# Interface mutations in a minibinder against a phage head-tail adapter protein

The target was a phage head-tail adapter protein from Bacillota.

Target sequence: MSRTFDHEVTLIKNVTNYDDLGNPIKDEEKTTILCDLKSIGRSEFYNASVQNMKPEIAFVVHAFEYDNQKLVKFDGIRYSVLRTYSDDDEFIELTCERVIGND

Starting binder sequence: SNKETVKRLKEIAETLEEAGKRKKLTAKLFKYRIKAIKRILKLIKSGKLSKKNLQFAIKEIKNAILFILEDFGPLLISPEEIEEYTREVRSM

Backbone model:
Amino acid sequence: MSRTFDHEVTLIKNVTNYDDLGNPIKDEEKTTILCDLKSIGRSEFYNASVQNMKPEIAFVVHAFEYDNQKLVKFDGIRYSVLRTYSDDDEFIELTCERVIGND
Amino acid sequence: SNKETVKRLKEIAETLEEAGKRKKLTAKLFKYRIKAIKRILKLIKSGKLSKKNLQFAIKEIKNAILFILEDFGPLLISPEEIEEYTREVRSM
């Protein structure tokens, strides 16, 4: 299996920050890392459709760089992380669907 | 030691980044790999990585440097330097 990690993906975590007056502000913590792209398997596509989910893309990233972020941005498009999968300690696969309801 | 290895990998990455600036290399993947190395070095410095994850992080820095040398080395440094850095990184 050849993994060159030649694409860039931004991992996004919602955080609470505060303004100069101490008011809470919803903010985003962004970390841009390298990844490989993975095709969505046929059985995963069918299973997701039964559960009314629309997986579109999967990313493989190094597990040590992943901190349970639930949002990612790739090629200008925001995605929600539907599930993660890891069969070893080195890599983790993020199965994602496009965020609907663009602003 | 892991500390000595990380220090040397950082030095090599800095040399390659500086060469890229001198040669005005604008390739997107070159910049991405340099940024990835810097982020991983920051994670290592934080002291938050487990012993196992530290080894994975070091491995990823080594791989990123080897990819830079293979894909961009001829644009950055001499063939002798490419061979020398490649041998050094693989021996770590």

All structures, and all gains, losses and neutral effects, were computed rather than measured.

## 1. I40M, F56W and K59F

Under I40M, F56W and K59F, the predicted interface became far weaker than that of the starting design, which remained the current lead. In the binder, Ile40 on helix 2 and Phe56 on helix 3 had rested against target Phe64, while Lys59 formed a salt bridge with target Glu90. The mutant could not be placed reliably, perhaps because it disturbed the hydrophobic fit and removed a complementary charge.

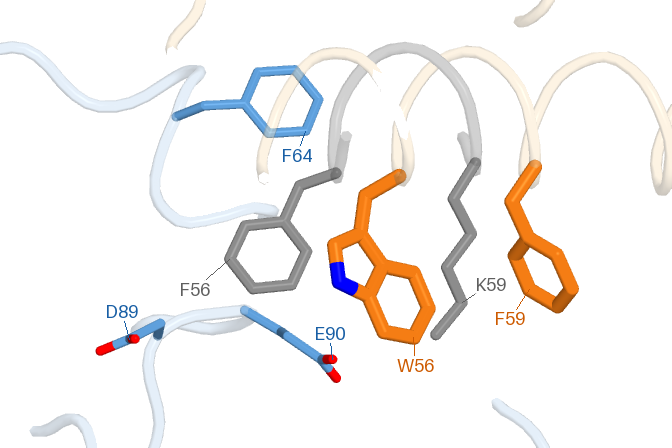
F56W and K59F near target Phe64, Asp89 and Glu90, with old side chains gray, new ones orange and target residues blue. Each close-up shows one of several predicted models, with close polar atoms joined by dashes; the discussion ignores those that don't recur across predictions.

## 2. Y32H, R33T and A36M

Of the current lead and the Y32H, R33T and A36M mutant, the better predicted binder was the lead, by far. On binder helix 2, Tyr32 had hydrogen-bonded to target Glu8 and Arg33 to the backbone of target Thr4, while Ala36 touched target Leu34. No dependable complex emerged. The shorter side chains may have missed their partners, or methionine may have crowded the space that alanine had filled.

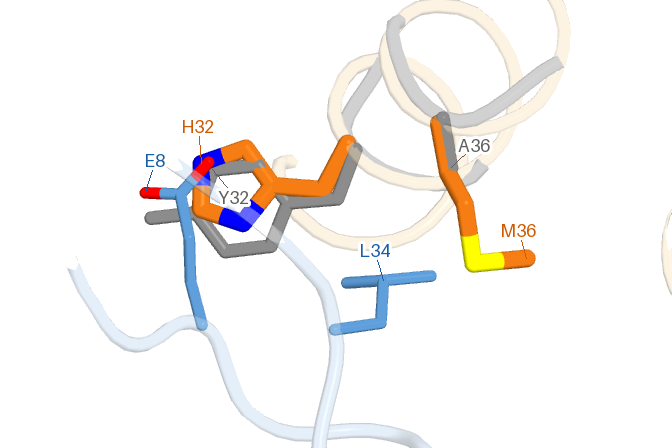
Y32H and A36M, overlaid on the lead's pose, with target Glu8 and Leu34.

## 3. L29M, I40F and K52R

With L29M, I40F and K52R, predicted affinity fell sharply. Binder Leu29 had lain against target Asp6 and Ile40 against target Phe64, and Lys52 had paired with target Asp89. Since arginine preserved the charge, the bulkier ring at position 40 was a plausible cause, but the mutant's position was too uncertain to confirm this.

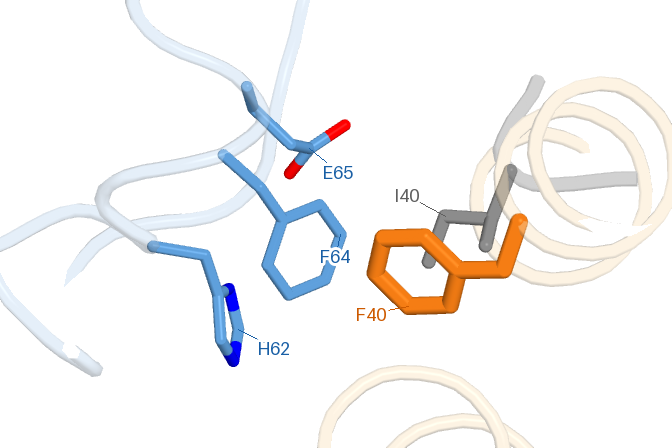
I40F with target His62, Phe64 and Glu65.

## 4. A36I, K52N and N53L

In the A36I, K52N and N53L mutant, the modelled hold on the target was much weaker. The mutations put a branched side chain beside target Leu34, removed the charge facing target Asp89 and replaced a polar neighbour of target Phe64. No binding mode was resolved, so crowding and charge loss both remained possible explanations.

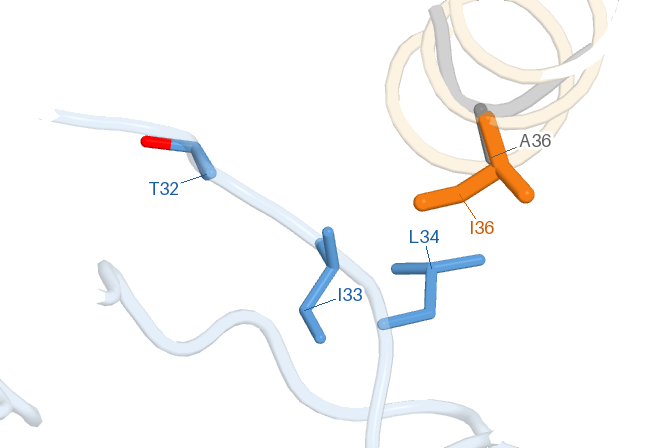
A36I, overlaid on the lead's pose, with target Thr32, Ile33 and Leu34.

## 5. R33M, R39S and F56V

Under R33M, R39S and F56V, the computed interface weakened greatly. Binder Arg39 had stretched along target Thr31 and Ile33 and formed a salt bridge with Glu65, while binder Phe56 had covered target Phe64, Asp89 and Glu90. The mutant found no convincing orientation, plausibly because it gave up a broad ring and positive charge against an acidic surface.

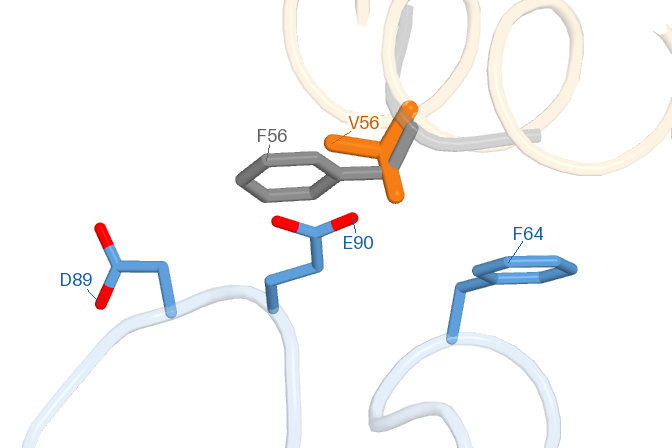
F56V, overlaid on the lead's pose, with target Phe64, Asp89 and Glu90.

## 6. R33E, R39E and L49K

Between the R33E, R39E and L49K mutant and the current lead, predicted binding strongly favored the lead. Leu49, in a binder loop, had only grazed target Phe64. Although the mutant's contacts could not be assigned, the charge reversals seemed likelier causes, as they would set glutamates near target Asp6 and Glu65.

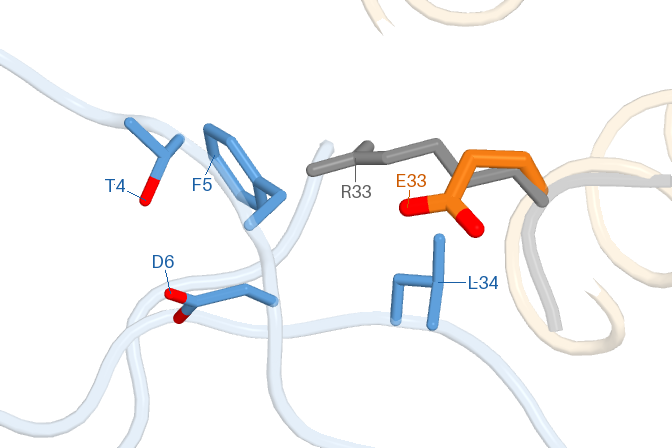
R33E, overlaid on the lead's pose, with target Thr4, Phe5, Asp6 and Leu34.

## 7. R33E, N53D and K59T

With R33E, N53D and K59T, computed affinity dropped steeply. These binder positions had contacted target Thr4, Phe64 and Glu90, respectively. Each mutation shifted the binder toward negative charge, which probably suited the target's carboxylates poorly, though there was no trustworthy complex to inspect.

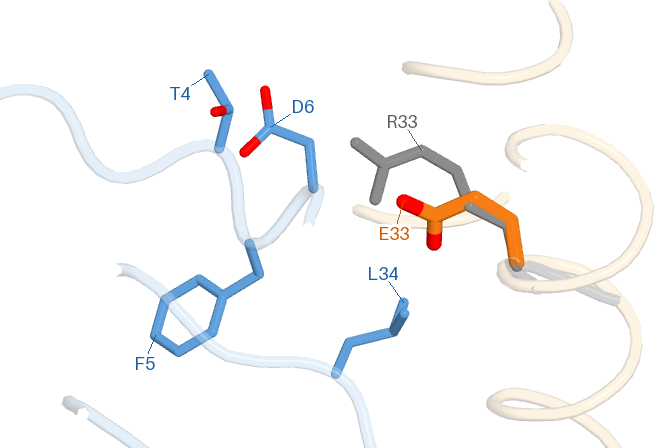
R33E, superposed on the lead's pose, beside target Thr4, Phe5, Asp6 and Leu34.

## 8. I40K, L43A and E60I

In the I40K, L43A and E60I mutant, the predicted hold was far weaker. All three original binder residues had bordered target Phe64, and Glu60 had also hydrogen-bonded to target His62. The mutant's placement was uncertain, but isoleucine could not supply that bond, and lysine at position 40 may have brought charge into a hydrophobic cluster.

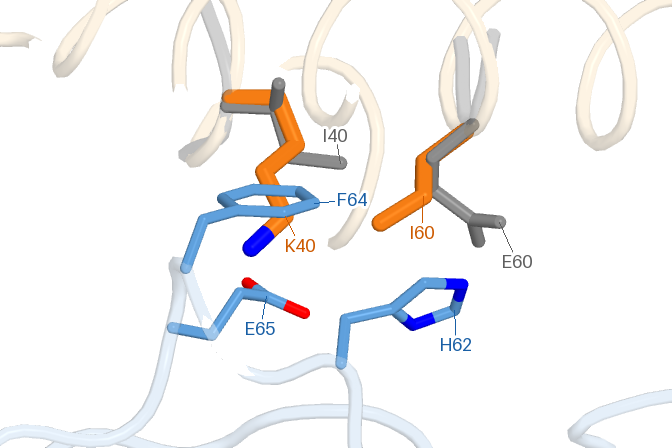
E60I and I40K, overlaid on the lead's pose, with target His62, Phe64 and Glu65.

## 9. Y32R, R33Q and I40F

Under Y32R, R33Q and I40F, the modelled interface became much weaker. The original binder residues had met target Glu8, Thr4 and Phe64, respectively, and no clear arrangement replaced these contacts. Arginine could in principle pair with target Glu8, but any benefit may have been outweighed by losing binder Arg33 or enlarging Ile40.

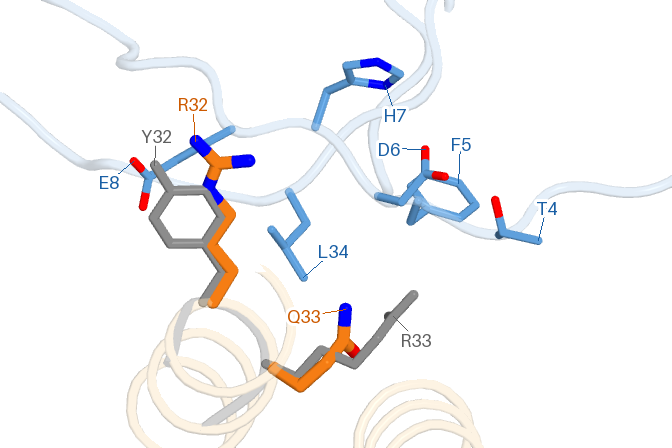
Y32R and R33Q, overlaid on the lead's pose, with target Thr4 through Glu8 and Leu34.

## 10. R33N, F56R and F67M

Of the current lead and the R33N, F56R and F67M mutant, the lead was predicted to bind far better. Binder Arg33 and Phe67 had both contacted target Thr4, and Phe56 had adjoined target Phe64. The mutant lacked a well-defined binding mode, possibly because both patches were disturbed at once.

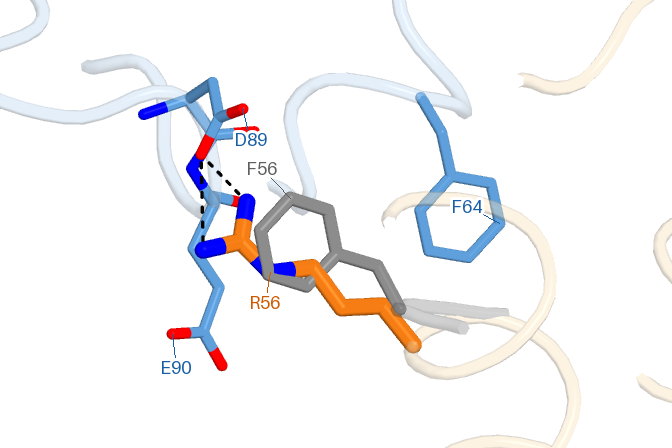
F56R with target Phe64, Asp89 and Glu90.

## 11. Y32R, L43K and F67Y

With Y32R, L43K and F67Y, predicted affinity rose sharply, and this mutant became the current lead. Binder Arg32 gave up tyrosine's contact with target Leu34 but formed a salt bridge with target Glu8 and a hydrogen bond to the Asp6 backbone. Binder Lys43 still lay against target Phe64, presumably through its aliphatic stem. Binder Tyr67 kept the contact with target Thr4 and added a hydrogen bond to the Arg3 backbone, while binder Arg39 traded its contact with target Thr31 for a bond to the Thr32 backbone.

The new polar contacts probably contributed, although no mutation was isolated. Y32R had also appeared in mutant 9, so its presence alone did not ensure a gain.

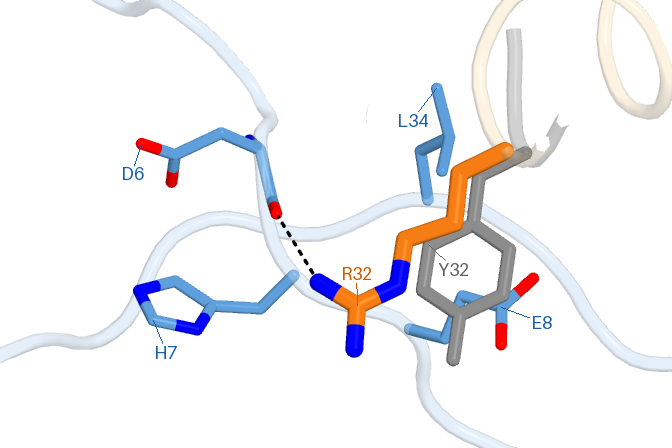
Y32R with target Asp6, His7, Glu8 and Leu34.

## 12. K24G, N63R and A64L

In the K24G, N63R and A64L mutant, the computed hold was stronger, and all three mutations were carried into the current lead. None of the replaced residues had touched the target consistently. On binder helix 3, Arg63 now hydrogen-bonded to the backbone of target Thr4 and Leu64 reached target Leu34, whereas the binder's loop residue Gly24 made no lasting contact.

Binder Arg33 and Tyr67 lost their bonds to the target backbone, but a close approach of like charges between binder Glu60 and target Glu65 also disappeared. The longer side chains may have helped by extending the interface.

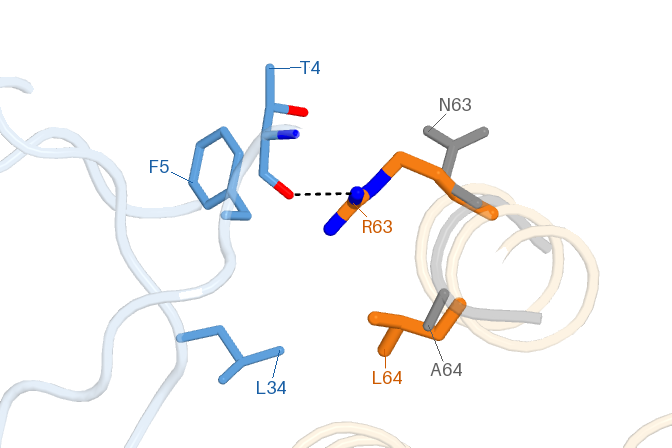
N63R and A64L with target Thr4, Phe5 and Leu34.

## 13. K35R, I40F and K52Q

Under K35R, I40F and K52Q, the predicted interface became far weaker. On binder helix 2, Arg35 preserved the salt bridge with target Glu8, and Phe40 touched target Glu65 as well as Phe64. Binder Gln52 replaced the salt bridge to target Asp89 with a hydrogen bond, and binder Glu60 lost contact with target Phe64. The missing charge or rearranged packing could have been responsible.

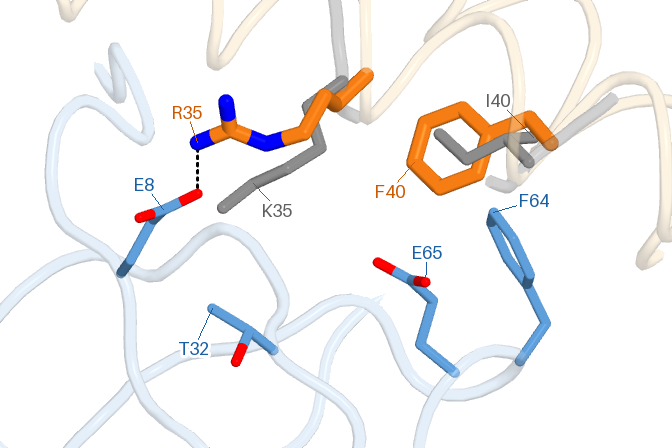
I40F and K35R with target Glu8, Thr32, Phe64 and Glu65.

## 14. K35R, K43L and A57W

Between the K35R, K43L and A57W mutant and the current lead, the lead was much the better predicted binder. Binder Lys35 had paired with target Glu8, while Lys43 and Ala57 had flanked target Phe64. No reliable complex was obtained. Because arginine kept the charge and Leu43 restored the starting residue, crowding by tryptophan seemed the likeliest cause.

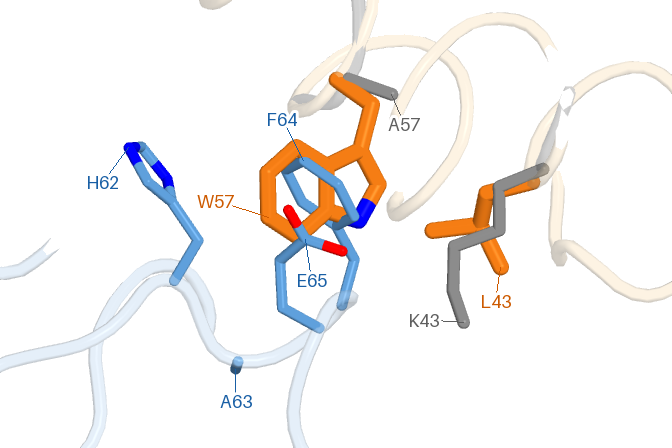
A57W and K43L, overlaid on the lead's pose, with target His62 through Glu65.

## 15. I40L, K43A and E60Y

With I40L, K43A and E60Y, modelled affinity moved downward. Binder Leu40 still met target Phe64, but Ala43 no longer reached it, and binder Tyr60 touched target His62 without the former hydrogen bond. Binder Arg63 lost its bond to target Thr4 and Leu64 its contact with target Leu34. These losses apparently outweighed the interactions that binder Tyr67 regained with target Arg3 and Thr4.

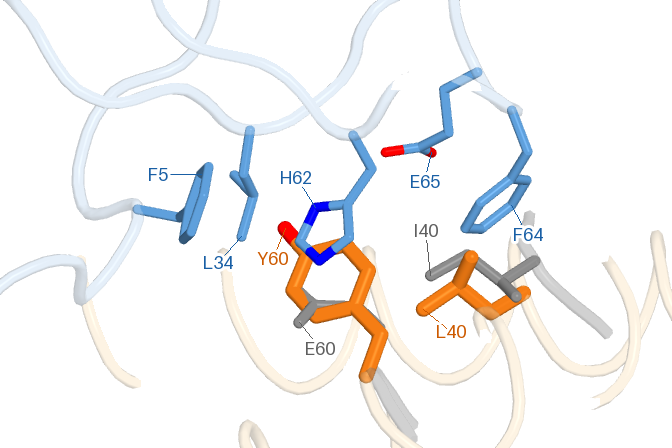
E60Y and I40L with target Phe5, Leu34, His62, Phe64 and Glu65.

## 16. R32F, I40Y and N53M

In the R32F, I40Y and N53M mutant, the expected hold was far weaker. Phenylalanine could not reproduce binder Arg32's polar bonds to target Asp6 and Glu8, and the other mutations added bulk beside target Phe64. Either change might explain why the mutant had no settled position on the target.

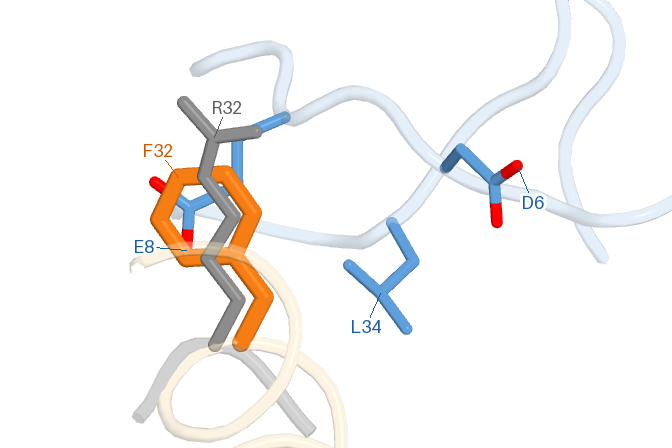
R32F with target Asp6, Glu8 and Leu34.

## 17. A57I, K59R and E70D

Under A57I, K59R and E70D, the computed interface became weaker. On binder helix 3, Arg59 maintained the salt bridge to target Glu90, but the shorter Asp70 lost the one to target Arg3. Binder Ile57 still touched target Phe64 while binder Phe56 no longer did, suggesting crowding. Binder Leu64 also parted from target Leu34.

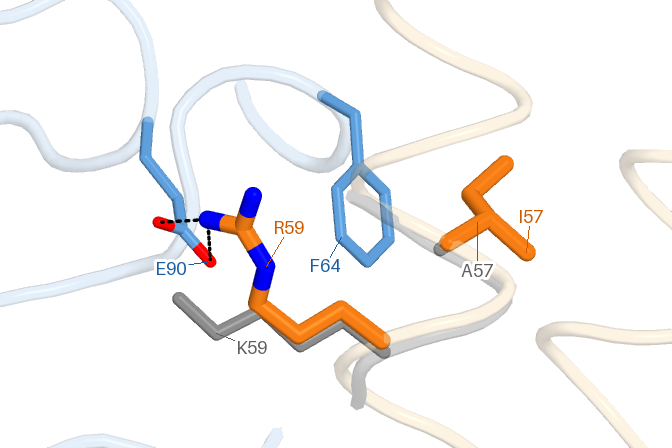
K59R and A57I with target Phe64 and Glu90.

## 18. Y67N, I82K and R90L

Of the current lead and the Y67N, I82K and R90L mutant, neither was predicted to bind appreciably better, so the lead was retained. Binder positions 82 and 90, on helix 4, made no persistent target contact before or after. Binder Asn67 lost tyrosine's contact with target Arg3, and binder Leu64 lost its contact with target Leu34. The contacts did not explain the neutral result, unless both were dispensable here.

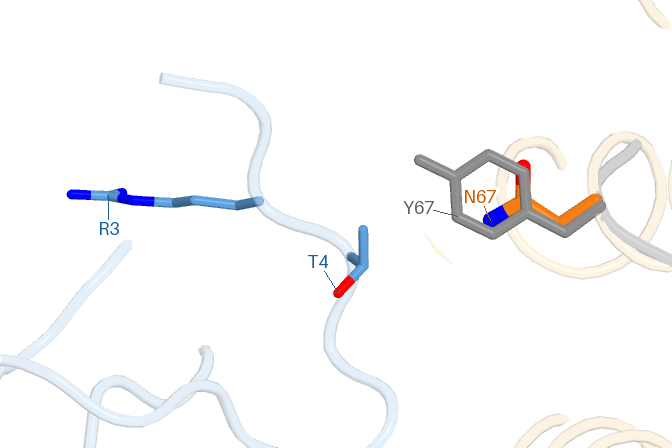
Y67N with target Arg3 and Thr4.

## The final design and what the predictions favored

The best design was mutant 12, which carried K24G, Y32R, L43K, N63R, A64L and F67Y. Its interface was modelled with confidence, and it was predicted to bind far better than the starting design.

Final binder sequence: SNKETVKRLKEIAETLEEAGKRKGLTAKLFKRRIKAIKRILKKIKSGKLSKKNLQFAIKEIKRLILYILEDFGPLLISPEEIEEYTREVRSM

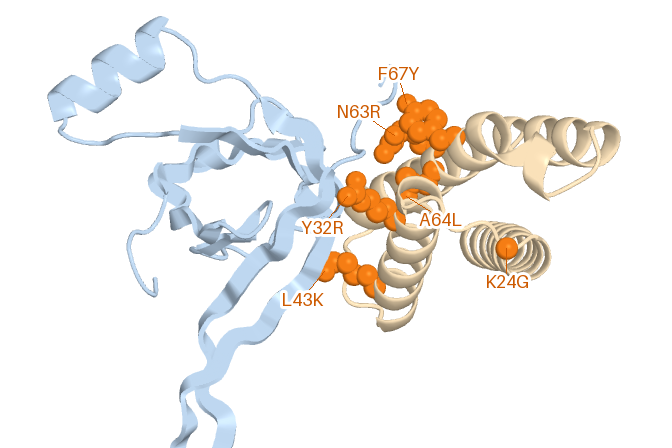
The final complex, with the target pale blue, the binder pale orange and side chains that differ from the start as orange spheres.

Because mutations always came in groups, preferences at single positions remained inferences. The predictions favored a close fit around target Phe64, supplied by binder Ile40, Lys43, Asn53, an aromatic Phe56 and a small Ala57, with Glu60 hydrogen-bonding to target His62. A small binder Ala36 and a hydrophobic Leu64 met target Leu34, although the latter contact appeared dispensable.

Around this core, the predictions favored complementary charge. Binder Arg32 and Lys35 faced target Glu8, and binder Arg33, Arg39, Lys52 and Lys59 paired with target Asp6, Glu65, Asp89 and Glu90, respectively. Binder Arg63 reached the backbone of target Thr4, while the binder's acidic Glu70 and Asp71 engaged target Arg3.

The predictions disfavored combinations that removed or reversed those positive charges, enlarged binder Ala36 or Ala57, shortened Glu70, or replaced Phe56, Glu60 or Ile40, including every mutant with an aromatic ring at position 40.